# Substitutions in a nanobody against a PD(D/E)XK endonuclease domain protein

The target is a PD(D/E)XK endonuclease domain-containing protein from Bacillaceae.

Target sequence: MNRYNQFDAVKKVCEILKDCGFEVARVSNPNAESDITITFNDKKANVLVRHLEKDHAYKNSPRTYKIYKVEAFDTYEERNNGLKSIDFVIGYNFNDDCFACIPINEYKDKRSTVIHEKEDTRHEYYNSFIALEEFI

Starting nanobody, numbered sequentially along the chain: EVQLVESGGGLVQTGDSLRLSCAASGSTSGIQITAWFRQAPGKQRELVARVFSSGKTDYADFAKVRFTISRDTAKQTVYLQMSSLRPEDTAVYYCAVFSRYGSYWGQGTQVTVSS

The two are predicted to dock like this:
């Protein structure tokens, strides 16, 4: 699944967040850099929604667990702007029905990040909103 | 697939304290938020307090001073300690859990606070 399903991913992530009890609004302002806003009390988290993609580097590996990546920004300029205005990147995978919720600081030195299904140091943000819960 | 059982409701007097319990059973590993809501006759259901999977808590303005939500992970039970109860707190109190797959609700427990 490629980035052309952006609207569908935003819709699905909103549904998941609402089902989890968060207050969520899609951003309709064409000048805004975020896709959704999560509100909690007087705090807001600005969120980019992306696809949680299987990492093609492991395509032919005989692994017992899945490796994903989230390419949040197409350019380093876009990343630098995002570091100023975005709090989280949420990636969603339609085929596996899984997500990752990634603090923007994970992108300070890179445009993409790697997420593991396996419980190791790369698992922290897999299918979890704990980073978001700690922010708000 | 999550079952919730509230207990601890009853008739009390103004100024009394009461502790509500919400025991969860079933597949609880996916729960993101556990919350107490209340609904007075003729009014909309409203949030009282919630606890996140991280342990962080959040309260409605009316509850911030007088109510405390807590969780005993070993017993899979969430509590609502209510102090300085007022007649305005009279309502059915509901325990609810929220996950990516939706919400699950208990049957509710009646709290009645007399003058």
């Amino acid at each position: 699944m490629n980035r052309y399903n952006q609207f569908d991913a935003v819709k699905k992530v909103c549904e998941i967040l609402k089902d989890c009890g968060f207050e969520v609004a899609r951003v309709s302002n064409p000048n805004a850099e975020s896709d959704i806003t999560i509100t909690f009390n007087d705090k807001k988290a600005n969120v980019l929604v992306r696809h949680l993609e299987k990492d093609h580097a492991y395509k032919n590996s005989p692994r017992t667990y899945k490796i994903y990546k989230v390419e949040a920004f197409d350019t380093y300029e876009e990343r630098n702007n995002g570091l100023k205005s975005i709090d989280f990147v949420i990636g969603y995978n339609f085929n596996d029905d899984c997500f990752a919720c990634i603090p923007i600081n994970e992108y300070k030195d890179k445009r993409s990040t790697v997420i593991h299904e396996k419980e190791d140091t790369r698992h922290e943000y897999y299918n979890s909103f704990i980073a978001l819960e700690e922010f708000i | 697939e999550v079952q919730l059982v509230e207990s601890g409701g009853g008739l009390v007097q103004t100024g009394d304290s009461l502790r509500l319990s919400c025991a969860a059973s079933g597949s609880t590993s996916g729960i993101q938020i556990t919350a107490w809501f209340r609904q007075a006759p003729g009014k909309q259901r409203e949030l009282v307090a919630r606890v996140f999977s991280s342990g962080k808590t959040d309260y409605a303005d009316f509850a911030k001073v007088r109510f405390t939500i807590s969780r005993d992970t070993a017993k899979q039970t969430v509590y609502l300690q209510m102090s300085s109860l007022r007649p305005e707190d009279t309502a059915v109190y509901y325990c609810a859990v929220f996950s990516r797959y939706g919400s699950y609700w208990g049957q509710g427990t009646q709290v009645t606070v007399s003058s």

Every structure here is computed, and every verdict on binding comes from a prediction about the interface, not from a measurement.

## Gln32 to Asn and Ser54 to Thr

The nanobody's Gln32, in CDR1, rests against the target's Cys20 and Phe129. Ser54, in CDR2, hydrogen-bonds to the target's Glu133 through both backbone and side chain. With Asn and Thr in their places, is predicted binding increased, decreased or unchanged?

It is about unchanged, so the starting design remains the running best. Asn32 gives up Phe129 but gains a hydrogen bond to Glu133, while Thr54 keeps the backbone bond and loses the side-chain one. The gains and losses may simply cancel.

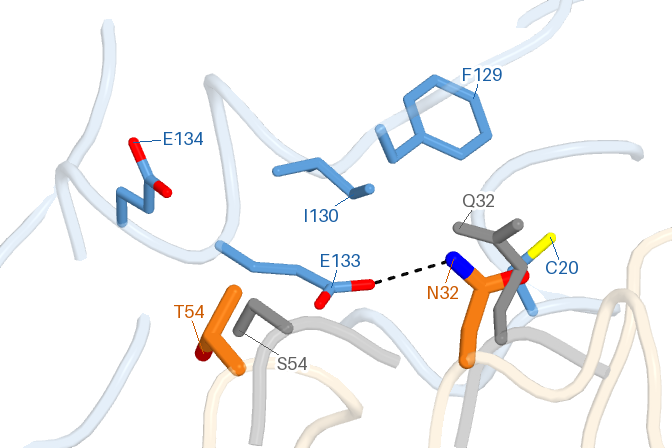
Gln32 to Asn and Ser54 to Thr near the target's Cys20, Phe129 and Glu133, with old side chains in gray, new ones in orange and target residues in blue. Here and below, any dashes link polar atoms that lie close in one sampled model; some don't hold up in repeat predictions, and the text doesn't count them.

## Phe52 to Ala and Asp58 to Glu

In CDR2, Phe52 nestles among the target's Phe22, Phe40 and Glu133, while Asp58 touches Phe40 and hydrogen-bonds to Asn41. Would passing over the Ala52 and Glu58 variant mean missing a better binder?

No, predicted binding falls sharply, and the nanobody has no reliable modelled position on the target. Stripping a ring out of an aromatic cluster is a plausible cause, though this step cannot separate the two substitutions.

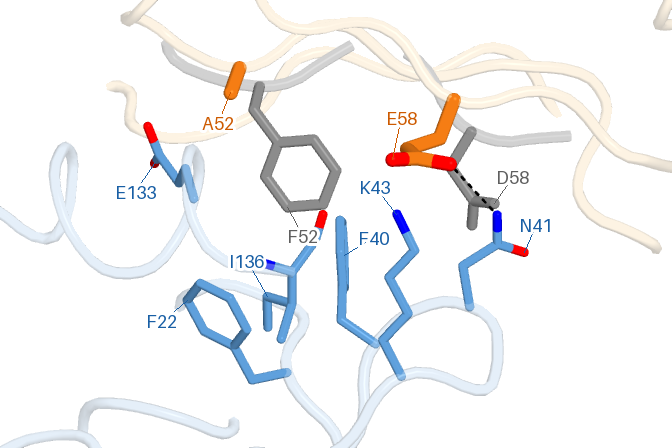
Phe52 to Ala and Asp58 to Glu, with the target's Phe22, Phe40, Asn41 and Glu133.

## Lys56 to Tyr and Phe98 to Lys

Lys56, in CDR2, lies along the target's Ile136 and hydrogen-bonds to its backbone. Phe98, in CDR3, covers the target's Cys20 and Gly21. Is binding expected to be better with Tyr56 and Lys98?

No, it comes out far worse, with no trustworthy arrangement of the complex. Lys98 may bring a charge to a patch that suits a nonpolar ring, and Tyr56 may fail to replace the lysine's hydrogen bond. Either could be responsible.

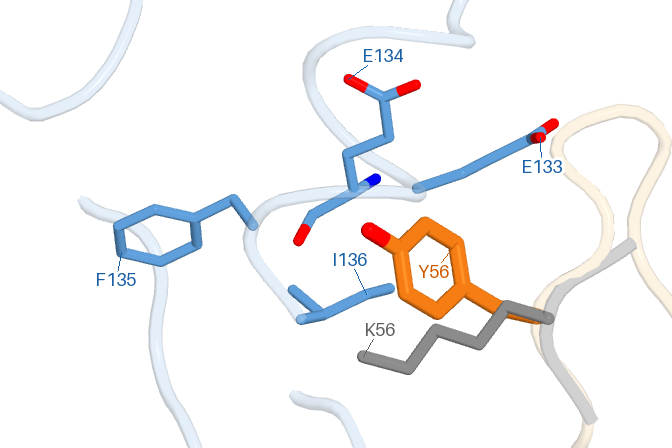
Lys56 to Tyr, laid onto the earlier design's pose, beside the target's Glu133, Phe135 and Ile136.

## Arg50 to Lys and Ser54 to Asn

Arg50, in CDR2, hydrogen-bonds to the backbone of the target's Gly21 and leans on Phe40, while Ser54 holds Glu133. Do Lys50 and Asn54 raise predicted binding, lower it or leave it alone?

They lower it, and the docking becomes uncertain. Lysine keeps the charge but lacks arginine's reach and flat hydrogen-bonding tip, and asparagine lacks serine's hydroxyl. Both differences could matter, and their shares are unknown.

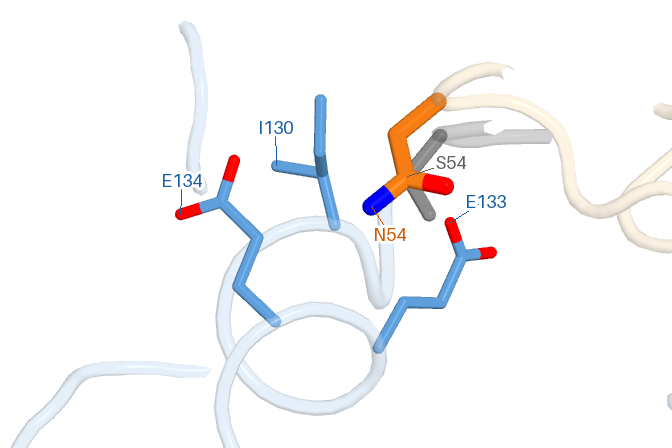
Ser54 to Asn, with the target's Ile130, Glu133 and Glu134.

## Phe52 to Lys

This step changes only Phe52, the ring that meets the target's Phe22, Phe40 and Glu133. Would leaving out the lysine version cost us a better binder?

No, it is predicted to bind far less well, and the model cannot place it with confidence. Lysine could in principle pair with Glu133, but the neighboring phenylalanines probably favor a broad nonpolar face over a flexible, charged chain.

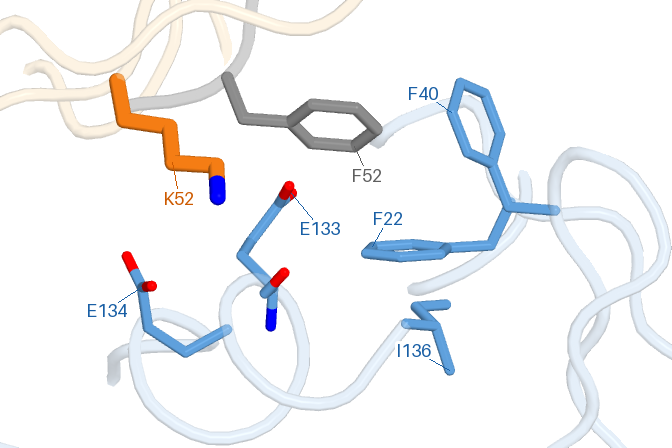
Phe52 to Lys, with the target's Phe22, Phe40 and Glu133.

## Ile33 to Tyr

Ile33, in CDR1, sits against the target's Gly21, in the loop just after a helix. Does tyrosine here improve predicted binding, or not?

It does not. The prediction is far worse and offers no dependable binding mode. Glycine has no side chain, so position 33 faces the target's backbone directly, and a large, rigid ring may not fit there.

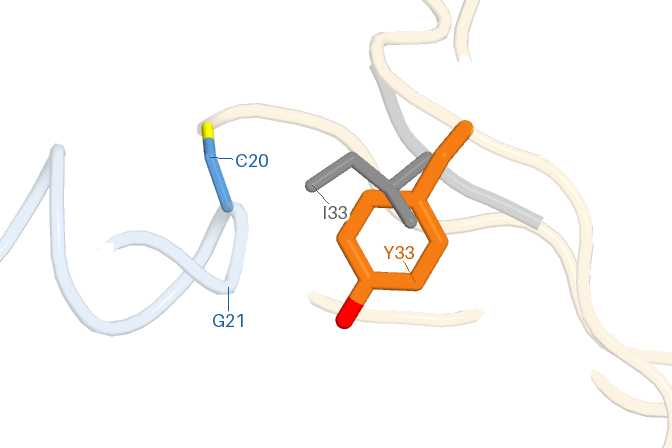
Ile33 to Tyr, beside the target's Cys20 and Gly21.

## Phe52 to His

Histidine puts a different ring where Phe52 touches the target's Phe22, Phe40 and Glu133. Does computed binding go up, go down or hold steady?

It goes a long way down, and the placement is again doubtful. Histidine is aromatic, but smaller and much more polar than phenylalanine. Taken with the lysine result, this suggests that the site needs hydrophobic bulk and that a ring alone is not enough.

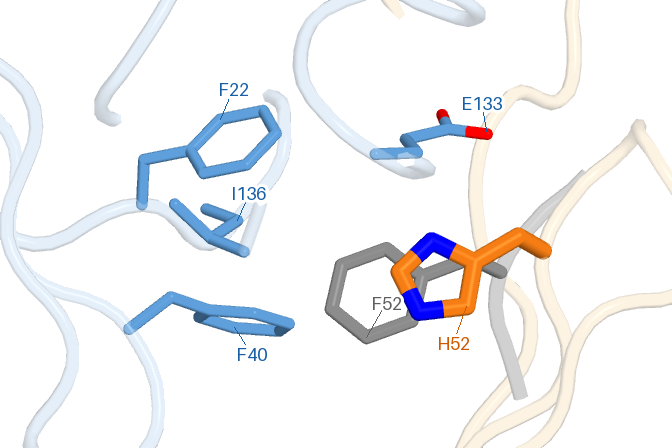
Phe52 to His, with the target's Phe22, Phe40, Glu133 and Ile136.

## Ser54 to Glu

Ser54 offers both its backbone and its hydroxyl to the target's Glu133. If we skip the glutamate variant, do we miss a better binder?

We do not, as predicted binding drops steeply and no convincing complex emerges. The likely reason is that a small hydrogen-bond donor gives way to a longer, negatively charged side chain right beside another carboxylate.

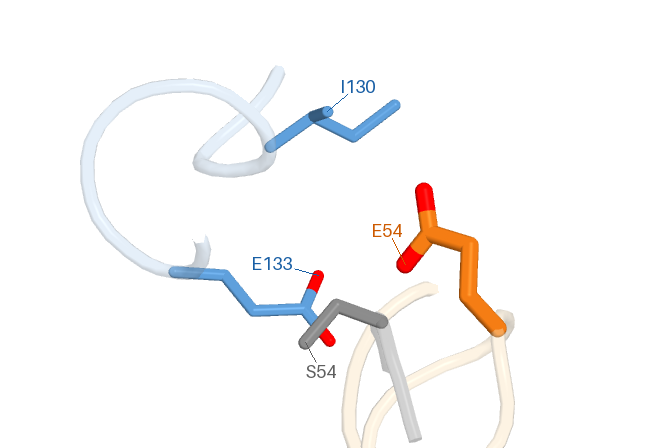
Ser54 to Glu, next to the target's Ile130 and Glu133.

## Arg100 to Phe

Arg100, in CDR3, forms a salt bridge with the target's Asp97, hydrogen-bonds to that residue's backbone, and lies against the target's Ile16 and Phe99. Is modelled binding better with phenylalanine?

No, it is worse, and the model is unsure where the nanobody sits. A ring might suit the nonpolar neighbors, but it cannot replace the polar bonds to Asp97. Arginine seems to serve both needs with its long stem and charged tip.

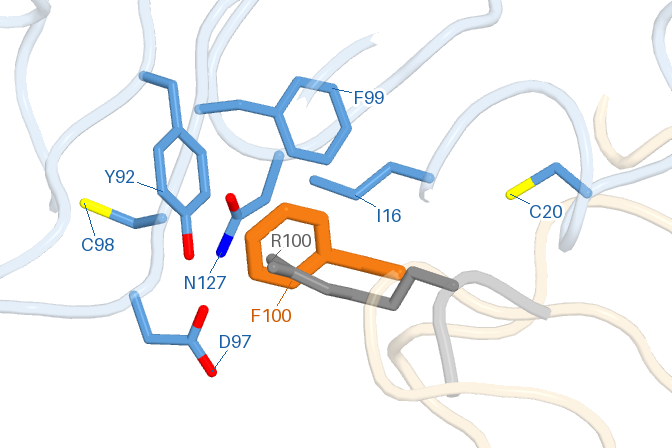
Arg100 to Phe, with the target's Ile16, Asp97 and Phe99.

## Lys56 to Gln and Asp58 to Glu

Lys56 contacts the target's Ile136, and Asp58 meets Phe40 and Asn41. With Gln56 and Glu58, is expected binding stronger, weaker or the same?

It is weaker, with no well-defined docking. Removing a positive charge near the target's acidic Glu133 and Glu134 may hurt, as may lengthening the acid beside Phe40. Neither substitution is tested alone.

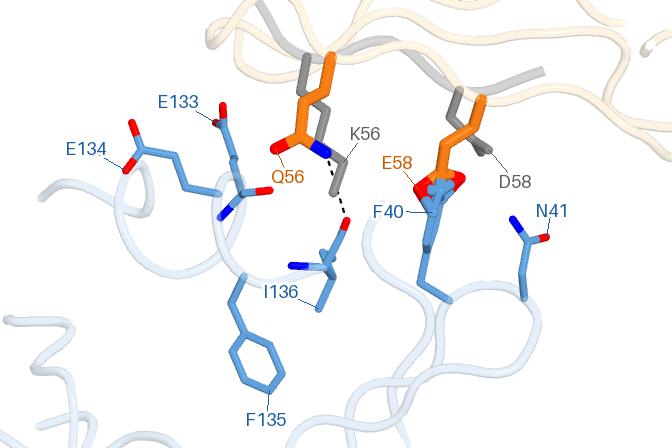
Lys56 to Gln and Asp58 to Glu, with the target's Phe40, Asn41, Glu133 and Ile136.

## Ser53 to Tyr

Ser53, in CDR2, hydrogen-bonds to the target's Glu133 through its backbone and its side chain. Would setting the tyrosine variant aside mean missing a better binder?

Yes, it is predicted to bind better, and it becomes the running best. Tyr53 keeps only the backbone bond to Glu133. Elsewhere, Lys56 stops resting on Ile136, and Asp58 loses its hydrogen bond to Asn41. These contacts do not explain the gain, though they suggest that the serine hydroxyl is dispensable.

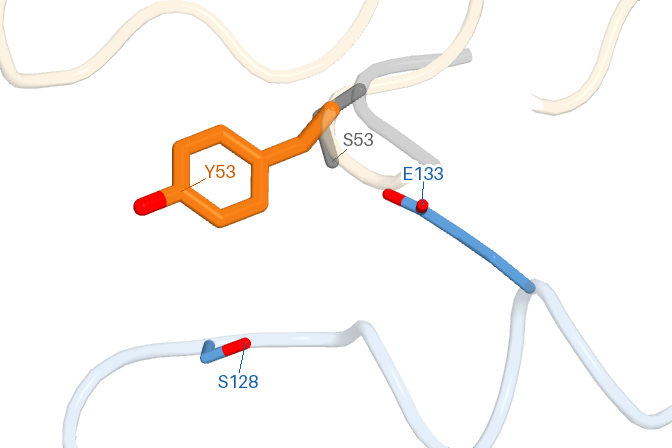
Ser53 to Tyr, with the target's Ser128 and Glu133.

## Ser99 to Gly

In the design now carrying Tyr53, the nanobody's Ser99 in CDR3 only grazes the target's Asp19 and Cys20. Does glycine make for better predicted binding?

No, it is far worse. Gly99 makes a backbone-to-backbone hydrogen bond with Asp19, and Gln32 gains one to the backbone of Phe129, but Phe52 loses contact with the target's Ile136 and Arg100 with Ile16. Glycine may loosen CDR3, and the new bonds apparently do not make up for the lost nonpolar contact.

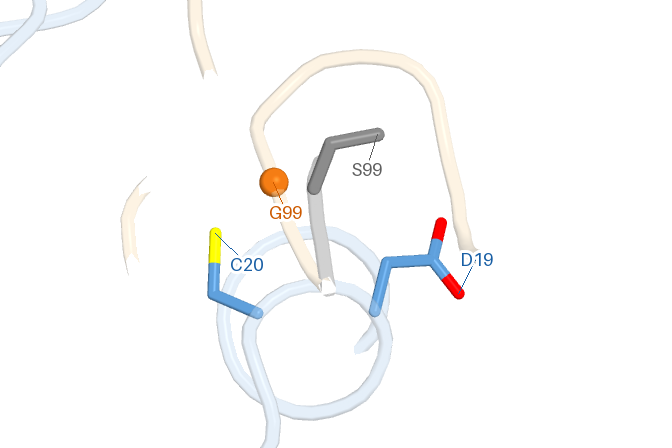
Ser99 to Gly, beside the target's Asp19 and Cys20.

## Ile33 to Gln

Ile33 touches the target's Gly21, but its side chain cannot form hydrogen bonds. Does glutamine increase predicted binding, decrease it or leave it unchanged?

It increases it, and Gln33 joins Tyr53 in the running best. The new side chain stays against Gly21 and hydrogen-bonds to the backbone of both Cys20 and Gly21. A slim, flexible amide probably suits this exposed backbone in a way that neither isoleucine nor tyrosine does.

CDR2 adjusts too. Arg50 and Phe52 come off Phe40, Lys56 trades its bond to Ile136 for contact with Glu133, and Asp58 regains its bond to Asn41.

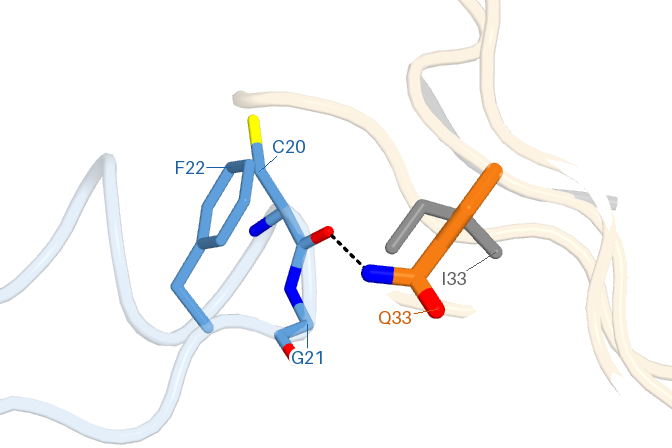
Ile33 to Gln, with the target's Cys20, Gly21 and Phe22.

## Ser54 to Thr and Asp58 to Leu

In the running best, Ser54 hydrogen-bonds to the target's Glu133 and Asp58 to Asn41. Would discarding the Thr54 and Leu58 variant lose us a better binder?

Yes, predicted binding improves, and both substitutions are carried forward. Thr54 preserves the backbone and side-chain bonds to Glu133 while adding close contact with it and with Ile130. Leu58 settles against Phe40, Asn41 and Ile136. Nearby, Lys56 returns to Ile136, and the backbone of the nanobody's Tyr59 bonds to Asn41.

Both new side chains add nonpolar surface beside hydrophobic target residues, which plausibly helps, but the credit cannot be divided between them.

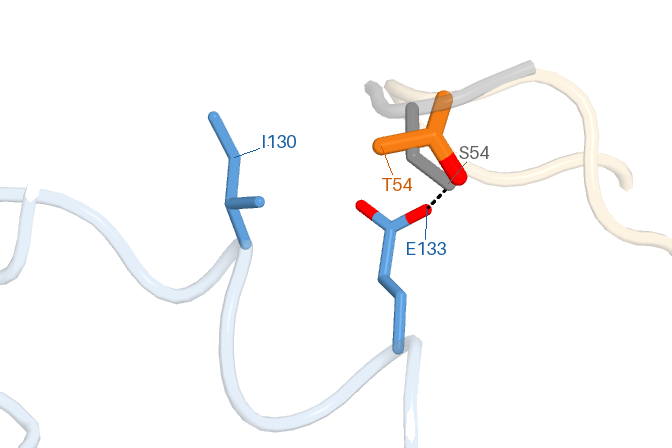
Ser54 to Thr, with the target's Ile130 and Glu133.

## Tyr59 to Thr

Tyr59, in CDR2, reaches the target's Asn41 through a backbone hydrogen bond. Is computed binding any better with threonine?

It is about the same, so the running best keeps Tyr59. Thr59 makes the same bond, and because that bond comes from the main chain, the side chain probably matters little.

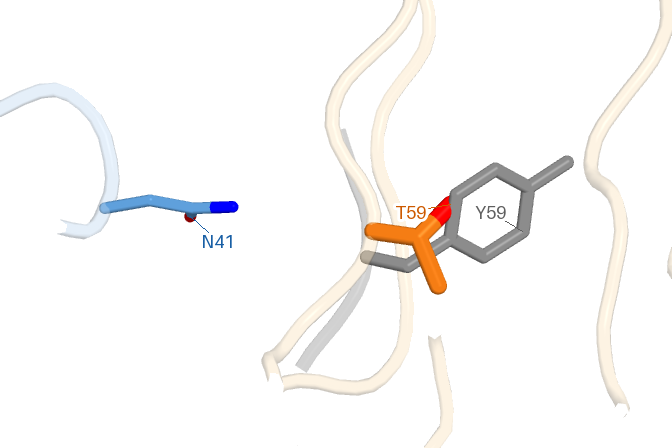
Tyr59 to Thr, beside the target's Asn41.

## Gly102 to Ser

Gly102, in CDR3, just brushes the target's Asp19. With serine here, does predicted binding rise, fall or stay level?

It falls a long way, and the complex can no longer be modelled with confidence. So faint a contact does not account for the loss. The loop may need a backbone shape that glycine adopts easily, or there may be no room for a side chain.

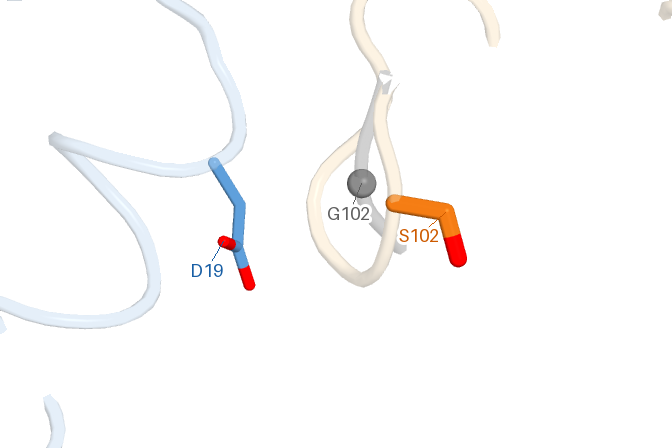
Gly102 to Ser, beside the target's Asp19.

## Gln33 to Ile

Gln33 lies against the target's Gly21 and hydrogen-bonds to the backbone there and at Cys20. Isoleucine restores the starting residue, now alongside Tyr53, Thr54 and Leu58. Would omitting this variant mean missing a better binder?

No, predicted binding is far worse, and the nanobody's placement becomes unreliable. Isoleucine cannot bond to the target's backbone, which supports the idea that those bonds are what makes glutamine useful here.

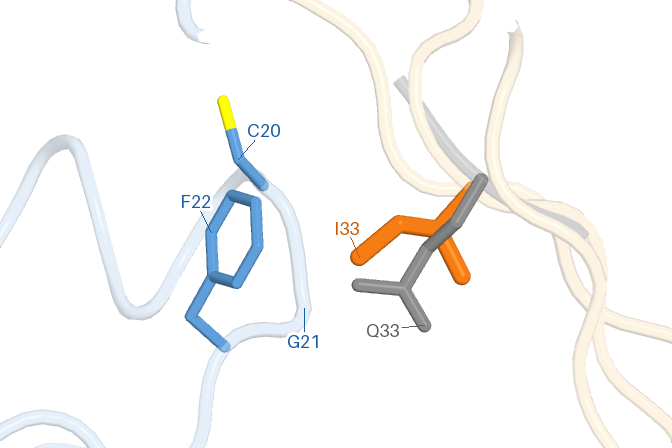
Gln33 to Ile, laid onto the earlier design's pose, with the target's Cys20, Gly21 and Phe22.

## What this target wants from a binder

The best design overall combines Ile33 to Gln, Ser53 to Tyr, Ser54 to Thr and Asp58 to Leu. It is predicted to bind far better than the starting nanobody, with a confidently modelled interface.

Final sequence: EVQLVESGGGLVQTGDSLRLSCAASGSTSGIQQTAWFRQAPGKQRELVARVFYTGKTLYADFAKVRFTISRDTAKQTVYLQMSSLRPEDTAVYYCAVFSRYGSYWGQGTQVTVSS

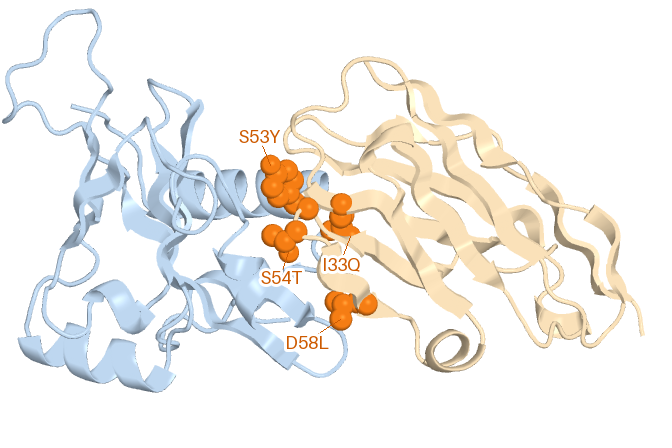
The whole final complex, with the target in pale blue, the nanobody in pale orange and the side chains that differ from the start as orange spheres.

At the target's Cys20 and Gly21, the predictions favor hydrogen bonds to the backbone, supplied by the nanobody's Gln33 and Arg50, with nonpolar cover from Phe98. The target's Glu133 is held by Gln32, the backbone of Tyr53, Thr54 and Lys56, and position 54 does best with a small hydroxyl-bearing side chain.

Around these polar anchors, the favored side chains are hydrophobic. Phe52 meets the target's Phe22 and Ile136, Leu58 covers Phe40 and Ile136, and Tyr53 and Thr54 lie against Ile130. In CDR3, Arg100 provides a positive charge for the target's Asp97 and a long stem for Ile16 and Phe99. The nanobody's position 59 accepts either tyrosine or threonine. The preferences at 50, 56, 58 and 98 are less certain, since those positions change only in pairs.

The predictions argue against a polar or charged residue at 52, an acid at 54, tyrosine or a return to isoleucine at 33, and losing the charge at 100. They also favor leaving the nanobody's Ser99 and Gly102 alone, even though both make very little contact with the target.